Pairing a minibinder with a strand of a Cytophagales acyl-CoA thioester hydrolase

An exposed β-strand poses a double chemical problem: its backbone needs hydrogen-bond partners in register, and its side chains need neighbours of suitable shape and polarity. At this site on an acyl-CoA thioester hydrolase from Cytophagales, the strand mixes tyrosines, histidines and glutamine with nonpolar residues. All structures and binding effects described here are computed predictions, not measurements.

Target sequence: MTTKEVLQKITESKSIIRFQDCDPFAHLNNAKYLDYFFNAREDQVPKLYGFNIADIFQEFKAAWVVYQHHIAYVKPAMFGEWVNIYSRIVNYDENTVVVEYYMTDEKGKDLKCLLWTTFKFVELKTGKKSTHPDKVENFLKKVYYNIGFTENPININDRVKEIKNELASS

Starting binder, 67 residues: GLEASLRRMADGDYTLRVEIRPDDGADDYENTNVLFARGESPQEALDNINFDDPEDRRKAQAFVDAQ

A model of the two together, with the target as the first chain:
């Protein structure tokens, strides 16, 4: 595992927007953004952190289940376009994880889409919420990135503006 | 505008989908948000959505009350 002095709190990868995922106007279908985001994070987390959800499932018989999505569409991704996909953990508690994903153009200038997904940790045998074991809690502490979720309600459109400002200043 | 739909899952839970579109205008893509939430009842699903605009919350509540 290669890291800087502190664990990176953001995953990053590139994906190409595939023809079959687009509407006749060559725009990525709004429903398909979730697939691109989830596939990207699934690929990157084991590589970056050595953290494998399959191991958690085997040891604790529990898994994270999607509880809600909140998605803001900003600018369409186009057929054949290479995009950057980022993700980070922006909130958690004893049974909850919130992941932020966002997509930009290849040059990192235009924000295309922002997603917040809330996951609940559940024991698979019963379907009931389960408390994160220490192994998981320790991981979450190390990778958590505070964007202010716990201090005040965050408007997703304000977060869009924050990210746009960050991209413009880089 | 706000549009909402509610679906009952096989396990008895509900999924609430709320789409929030601003009035049409020169704005492009920053104007559409979609929220999904799950709950054991329509009211619980609604309560799991964090709305920024109280008017949108009120409209979604009216939808849920009508179910």
């Amino acid at each position: 595992m290669t890291t800087k002095e502190v664990l990176q709190k953001i995953t990053e990868s590139k994906s190409i927007i595939r023809f079959q995922d687009c509407d006749p106007f060559a725009h990525l279908n709004n429903a398909k953004y979730l697939d691109y985001f989830f596939n990207a994070r699934e690929d990157q987390v084991p590589k970056l952190y050595g953290f494998n959800i399959a191991d958690i499932f085997q040891e604790f018989k529990a898994a994270w289940v999607v509880y809600q999505h909140h998605i803001a569409y900003v600018k369409p991704a186009m057929f054949g376009e290479w995009v950057n996909i980022y993700s980070r953990i922006v909130n958690y508690d004893e049974n909850t994880v919130v992941v932020e994903y966002y997509m930009t153009d290849e040059k990192g200038k235009d924000l295309k889409c922002l997603l917040w997904t809330t996951f609940k940790f559940v024991e698979l045998k019963t379907g009931k919420k389960s408390t994160h074991p220490d192994k998981v809690e320790n991981f979450l502490k190390k990778v958590y990135y505070n964007i202010g979720f716990t201090e005040n309600p965050i408007n997703i459109n304000d977060r869009v503006k924050e990210i746009k400002n960050e991209l413009a200043s880089s | 505008g706000l549009e909402a739909s509610l679906r009952r899952m096989a396990d008895g839970d509900y999924t609430l989908r709320v789409e929030i579109r601003p009035d049409d205008g020169a704005d492009d893509y920053e104007n559409t948000n979609v929220l999904f939430a799950r709950g054991e009842s329509p009211q619980e699903a609604l309560d799991n959505i964090n709305f920024d605009d109280p008017e949108d919350r009120r409209k979604a509540q009216a939808f849920v009350d009508a179910q």

The binder's third strand pairs with the target's, joining T32, V34 and F36 by backbone hydrogen bonds to target Y73, I71 and H69, respectively. From the binder's loops, Y29 rests against target V74, K75 and P76, E30 forms a salt bridge with target K164, and D52 touches target N155. Every substitution is in the binder, and each variant is built on and compared with the current lead, initially this design.

Variant 1. Y29W with I49R is expected to hurt binding. In the lead, Y29 lies against the target's V74–P76 loop and I49 only grazes target Q68. The variant cannot be placed reliably, so a bulkier ring and an added charge both remain possible causes.

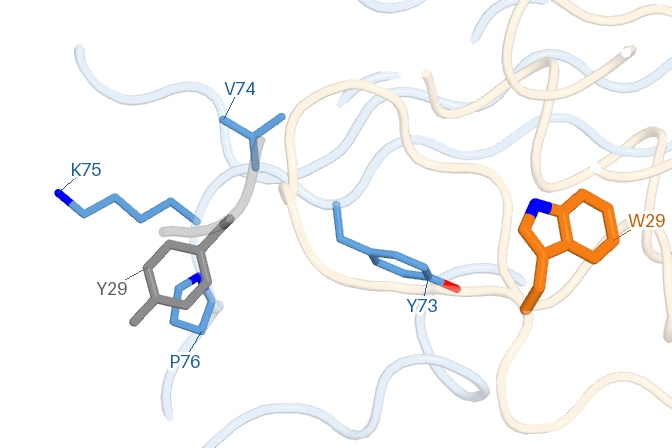
Y29W laid onto the earlier design's pose near target V74, K75 and P76, with the old side chain gray, the new one orange and target residues blue. These views use one predicted model apiece and draw its polar contacts as dashes; only those that persist from model to model count as bonds in the text.

Variant 2. With L35A and R38K, predicted binding is reduced. L35 covers target H70, while R38 scarcely reaches target Y67. Alanine may leave the histidine uncovered, but no dependable pose emerges to test that idea.

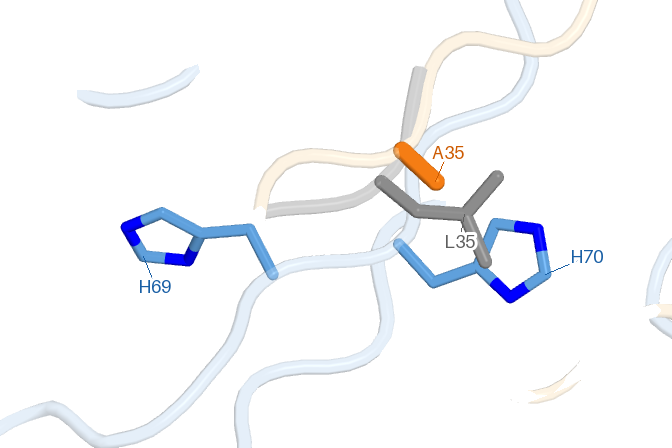
L35A beside target H69 and H70.

Variant 3. N33I plus V34L lowers predicted binding. Isoleucine cannot make N33's side-chain hydrogen bond to target N157, and leucine favors strands less than V34, which pairs with target I71 and touches target Y73. The binding mode is uncertain, and the two effects cannot be separated.

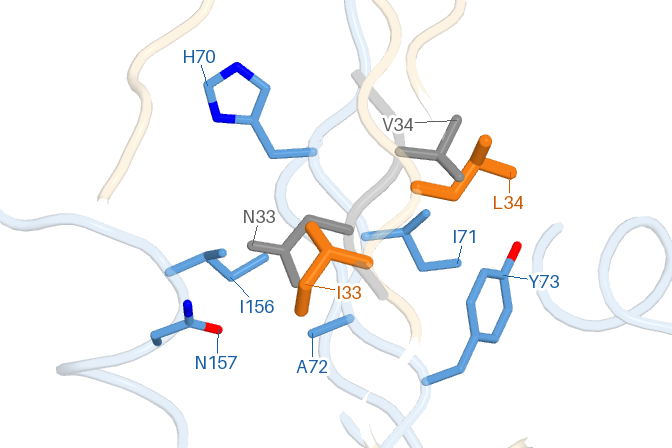
V34L and N33I near target I71, A72, Y73 and N157.

Variant 4. Combining N33I, I49S and D52E is also expected to hurt. Together they alter the contacts that the lead makes with target N157, Q68 and N155, respectively. With no trustworthy model of the complex, no single substitution can be blamed.

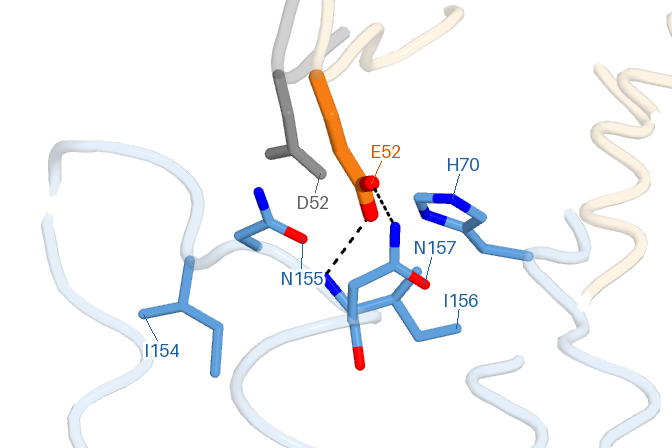
D52E near target N155 and N157.

Variant 5. D24N, L35Q and F36Q together improve predicted binding, and this variant becomes the current lead. Q35 still lies against target H70, Q36 keeps the backbone pairing and side-chain contact with target H69, and N24 has no lasting target contact. Glutamine may suit these histidines by offering length with a neutral, polar tip, though the credit is shared. Elsewhere, binder Y29 hydrogen-bonds to target N30, R38 settles against target Y67, and the binder's N48 bonds to target Q68 through a backbone group. D52 loses its packing against target N155.

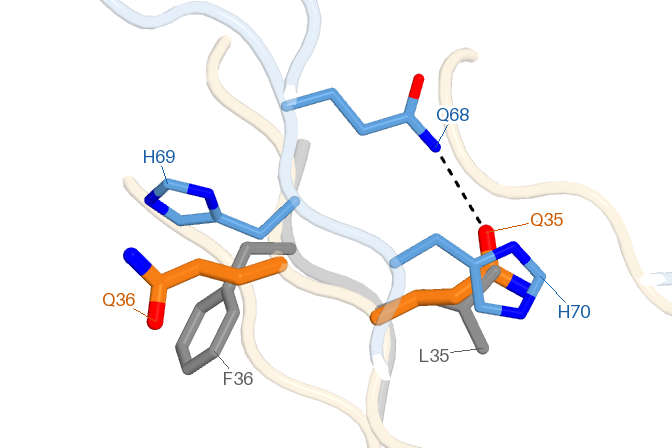
F36Q and L35Q beside target Q68, H69 and H70.

Variant 6. R38F with D52H sharply reduces predicted binding. In the lead, R38 lies along target Y67 and pairs with its backbone, and D52 hydrogen-bonds to target N155. Rings may fit poorly in place of these charged side chains, but the variant's placement is too doubtful to tell.

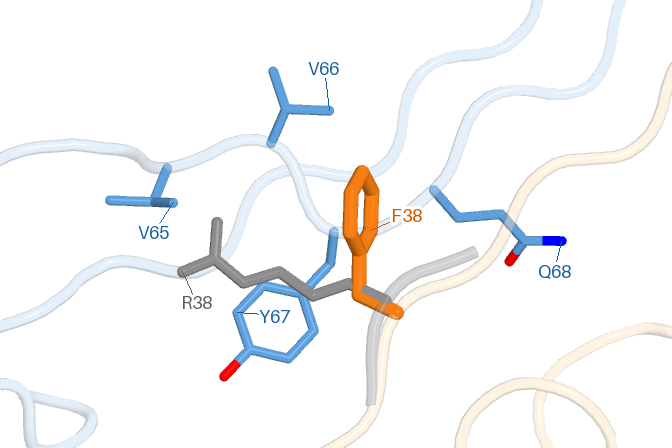
R38F laid onto the earlier design's pose near target V66, Y67 and Q68.

Variant 7. N33I alone is expected to help, and it is carried forward. The hydrogen bond to target N157 gives way to nonpolar contact with target A72 and I156, which plausibly repays that loss and the loss of Y29's contacts with target N30 and V74. The setbacks in variants 3 and 4 may therefore reflect the accompanying substitutions or the earlier background.

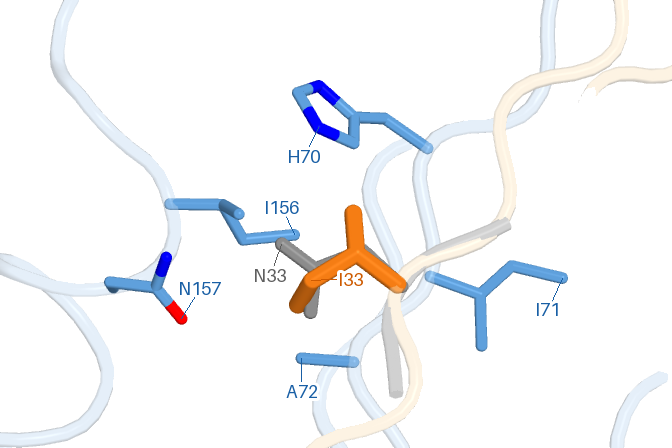
N33I near target A72, I156 and N157.

Variant 8. For Q35S with D52Q, predicted binding is greatly reduced. Serine may be too short to cover target H70 as Q35 does, and glutamine changes the reach and charge of D52, the hydrogen-bond partner of target N155. No reliable pose distinguishes these explanations.

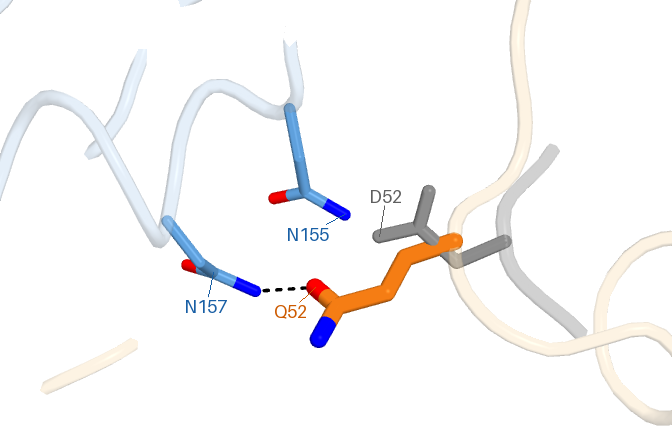
D52Q near target N155 and N157.

Variant 9. E30R and D52L are expected to hurt badly. In this lead, binder E30 only brushes target Y73, V74 and K75. Arginine reverses the charge near that lysine, and leucine's side chain cannot hydrogen-bond to target N155. Either could matter, as the modelled complex is uncertain.

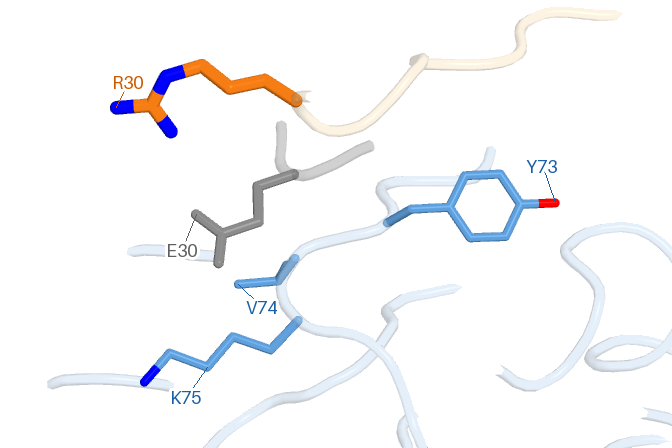
E30R laid onto the earlier design's pose near target Y73, V74 and K75.

Variant 10. A37P causes a large fall in predicted binding. A37 touches target Q68 from within the pairing strand. Proline lacks a backbone NH and probably distorts that strand, which would explain why no convincing pose is found.

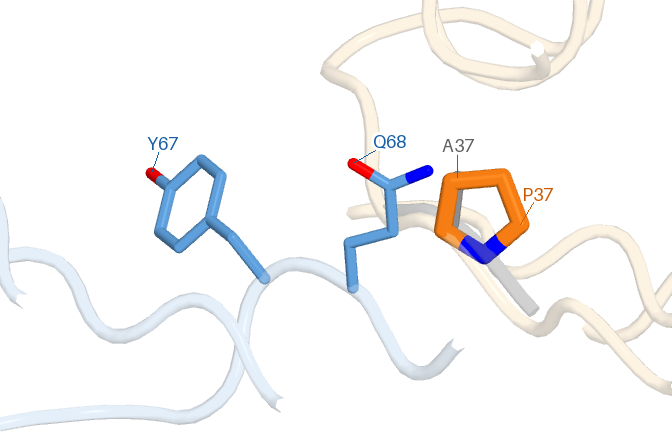
A37P laid onto the earlier design's pose near target Y67 and Q68.

Variant 11. A37Y, too, is expected to hurt greatly. Tyrosine is normally comfortable in strands, so its ring may simply be too large for the space by target Q68. The variant has no secure placement to confirm this.

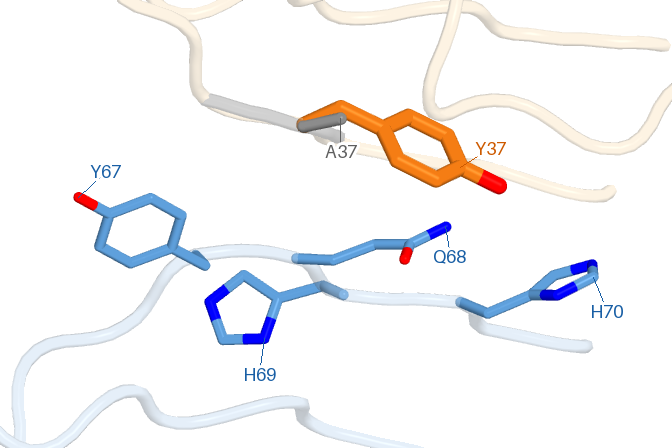
A37Y laid onto the earlier design's pose near target Y67, Q68, H69 and H70.

Variant 12. Predicted binding is much reduced by I33S with D52E. Serine gives up the nonpolar bulk that meets target A72 and I156, while glutamate lengthens the side chain that bonds to target N155. The pose is unresolved, as is each substitution's share.

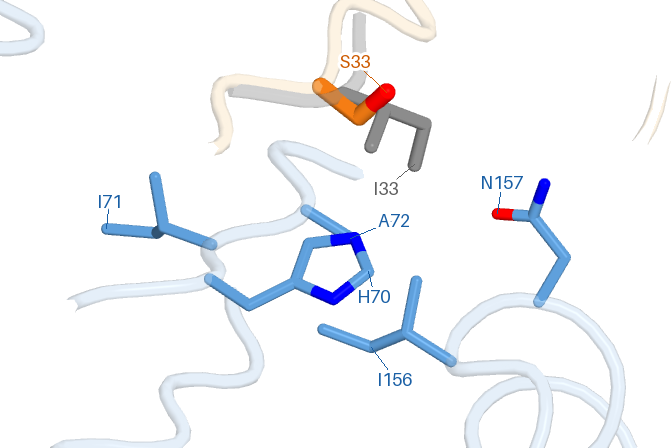
I33S near target A72, I156 and N157.

Variant 13. D28S with T32I improves predicted binding, and both enter the lead. Like threonine, I32 pairs with the backbone of target Y73 and touches its side chain, while position 28 still makes no steady contact. Isoleucine keeps the strand-favoring β-branch and offers the ring a more nonpolar surface, a plausible but unisolated benefit. Binder N31 adds backbone pairing with target V74, and Y29 now meets target H27.

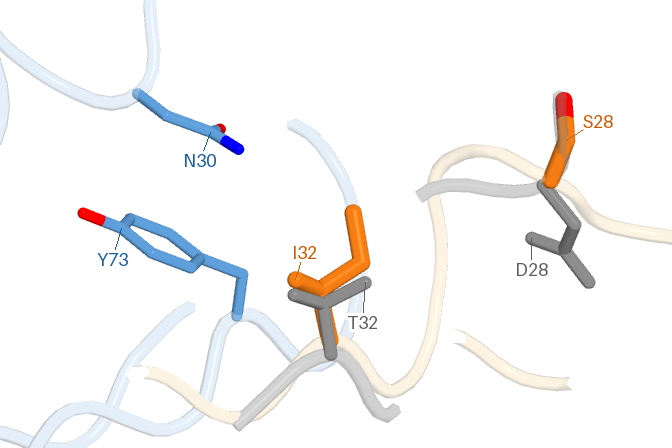
T32I and D28S, with target N30 and Y73.

Variant 14. A37I with I49S is expected to help, making this the current lead. I37 touches target Q68 as alanine did, position 49 remains without a stable target contact, and R38 loses its backbone pairing with target Y67. The contacts alone do not explain the gain, though a compact, β-branched residue may steady the strand.

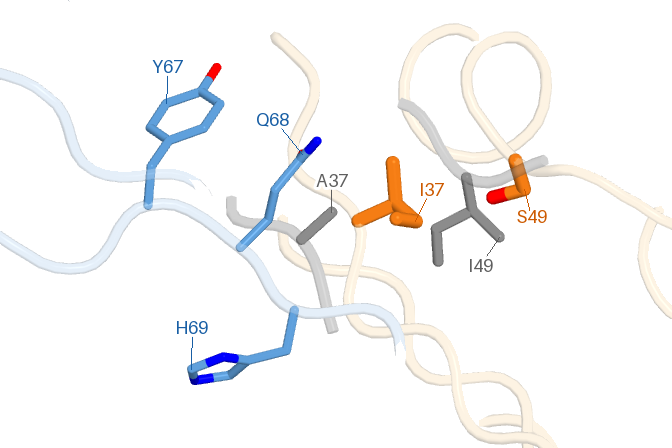
A37I and I49S, with target Y67, Q68 and H69.

Variant 15. The reversal I37A reduces predicted binding steeply, and the complex is no longer modelled with confidence. Since S49 stays, this isolates isoleucine's importance in the present background. It probably fills the space by target Q68 better than alanine, without tyrosine's bulk.

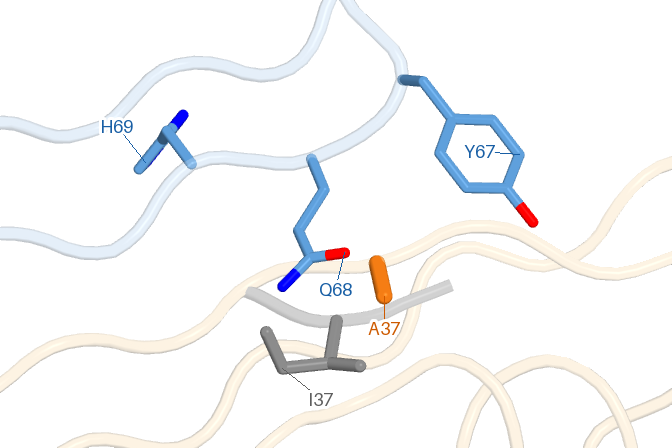
I37A near target Y67, Q68 and H69.

Variant 16. Q35E is expected to hurt substantially. E35 still touches target H70, and I37 now does too. However, binder D52 loses a hydrogen bond to target N157, rests against target N155 and sits close to the like-charged target D158. As glutamate and glutamine are similar in shape, the added charge and this rearrangement are the likely causes.

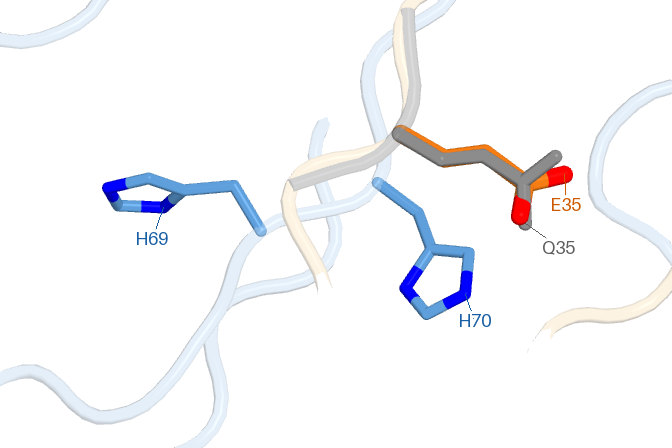
Q35E beside target H69 and H70.

Variant 17. With N50E, predicted binding is improved, and the substitution is kept. N50 only skims target H70 and I154, whereas the longer E50 lies against H70. Extra reach may explain the gain. Given Q35E, the effect of an acid near this histidine appears to depend on where it is anchored.

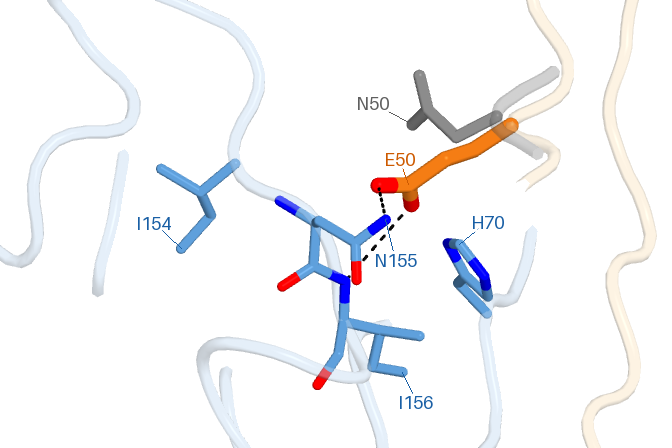
N50E near target H70, I154, N155 and I156.

Variant 17 is the best design overall, with far better predicted binding than the start and a confidently modelled interface. It carries D24N, D28S, T32I, N33I, L35Q, F36Q, A37I, I49S and N50E.

Final binder: GLEASLRRMADGDYTLRVEIRPDNGADSYENIIVQQIRGESPQEALDNSEFDDPEDRRKAQAFVDAQ

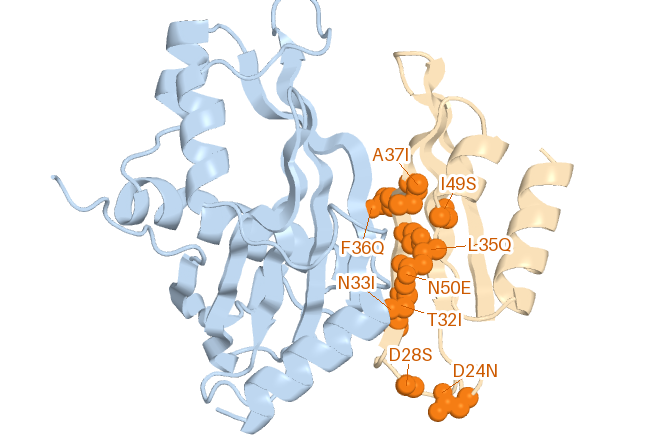
The final complex, with the target pale blue, the binder pale orange and side chains that differ from the start as orange spheres.

For this target, the predictions favor an unbroken binder strand from 31 to 38, its backbone paired with target V74, Y73, I71 and H69. They favor β-branched nonpolar side chains along much of it: I32 and V34 against target Y73, I33 against target A72 and I156, and I37 against target Q68. Neutral glutamines at binder positions 35 and 36 suit target H70 and H69, with R38 alongside target Y67. In the binder's loops, E50 reaches target H70 and the short D52 hydrogen-bonds to target N155 and N157.

The predictions argue most clearly against glutamate at binder position 35, proline or tyrosine at 37, and alanine at 37 once S49 is present. Small residues at 33 or 35 and every tested replacement of D52 also accompany poorer predicted binding, but only in combination with other substitutions, so those cautions are less certain.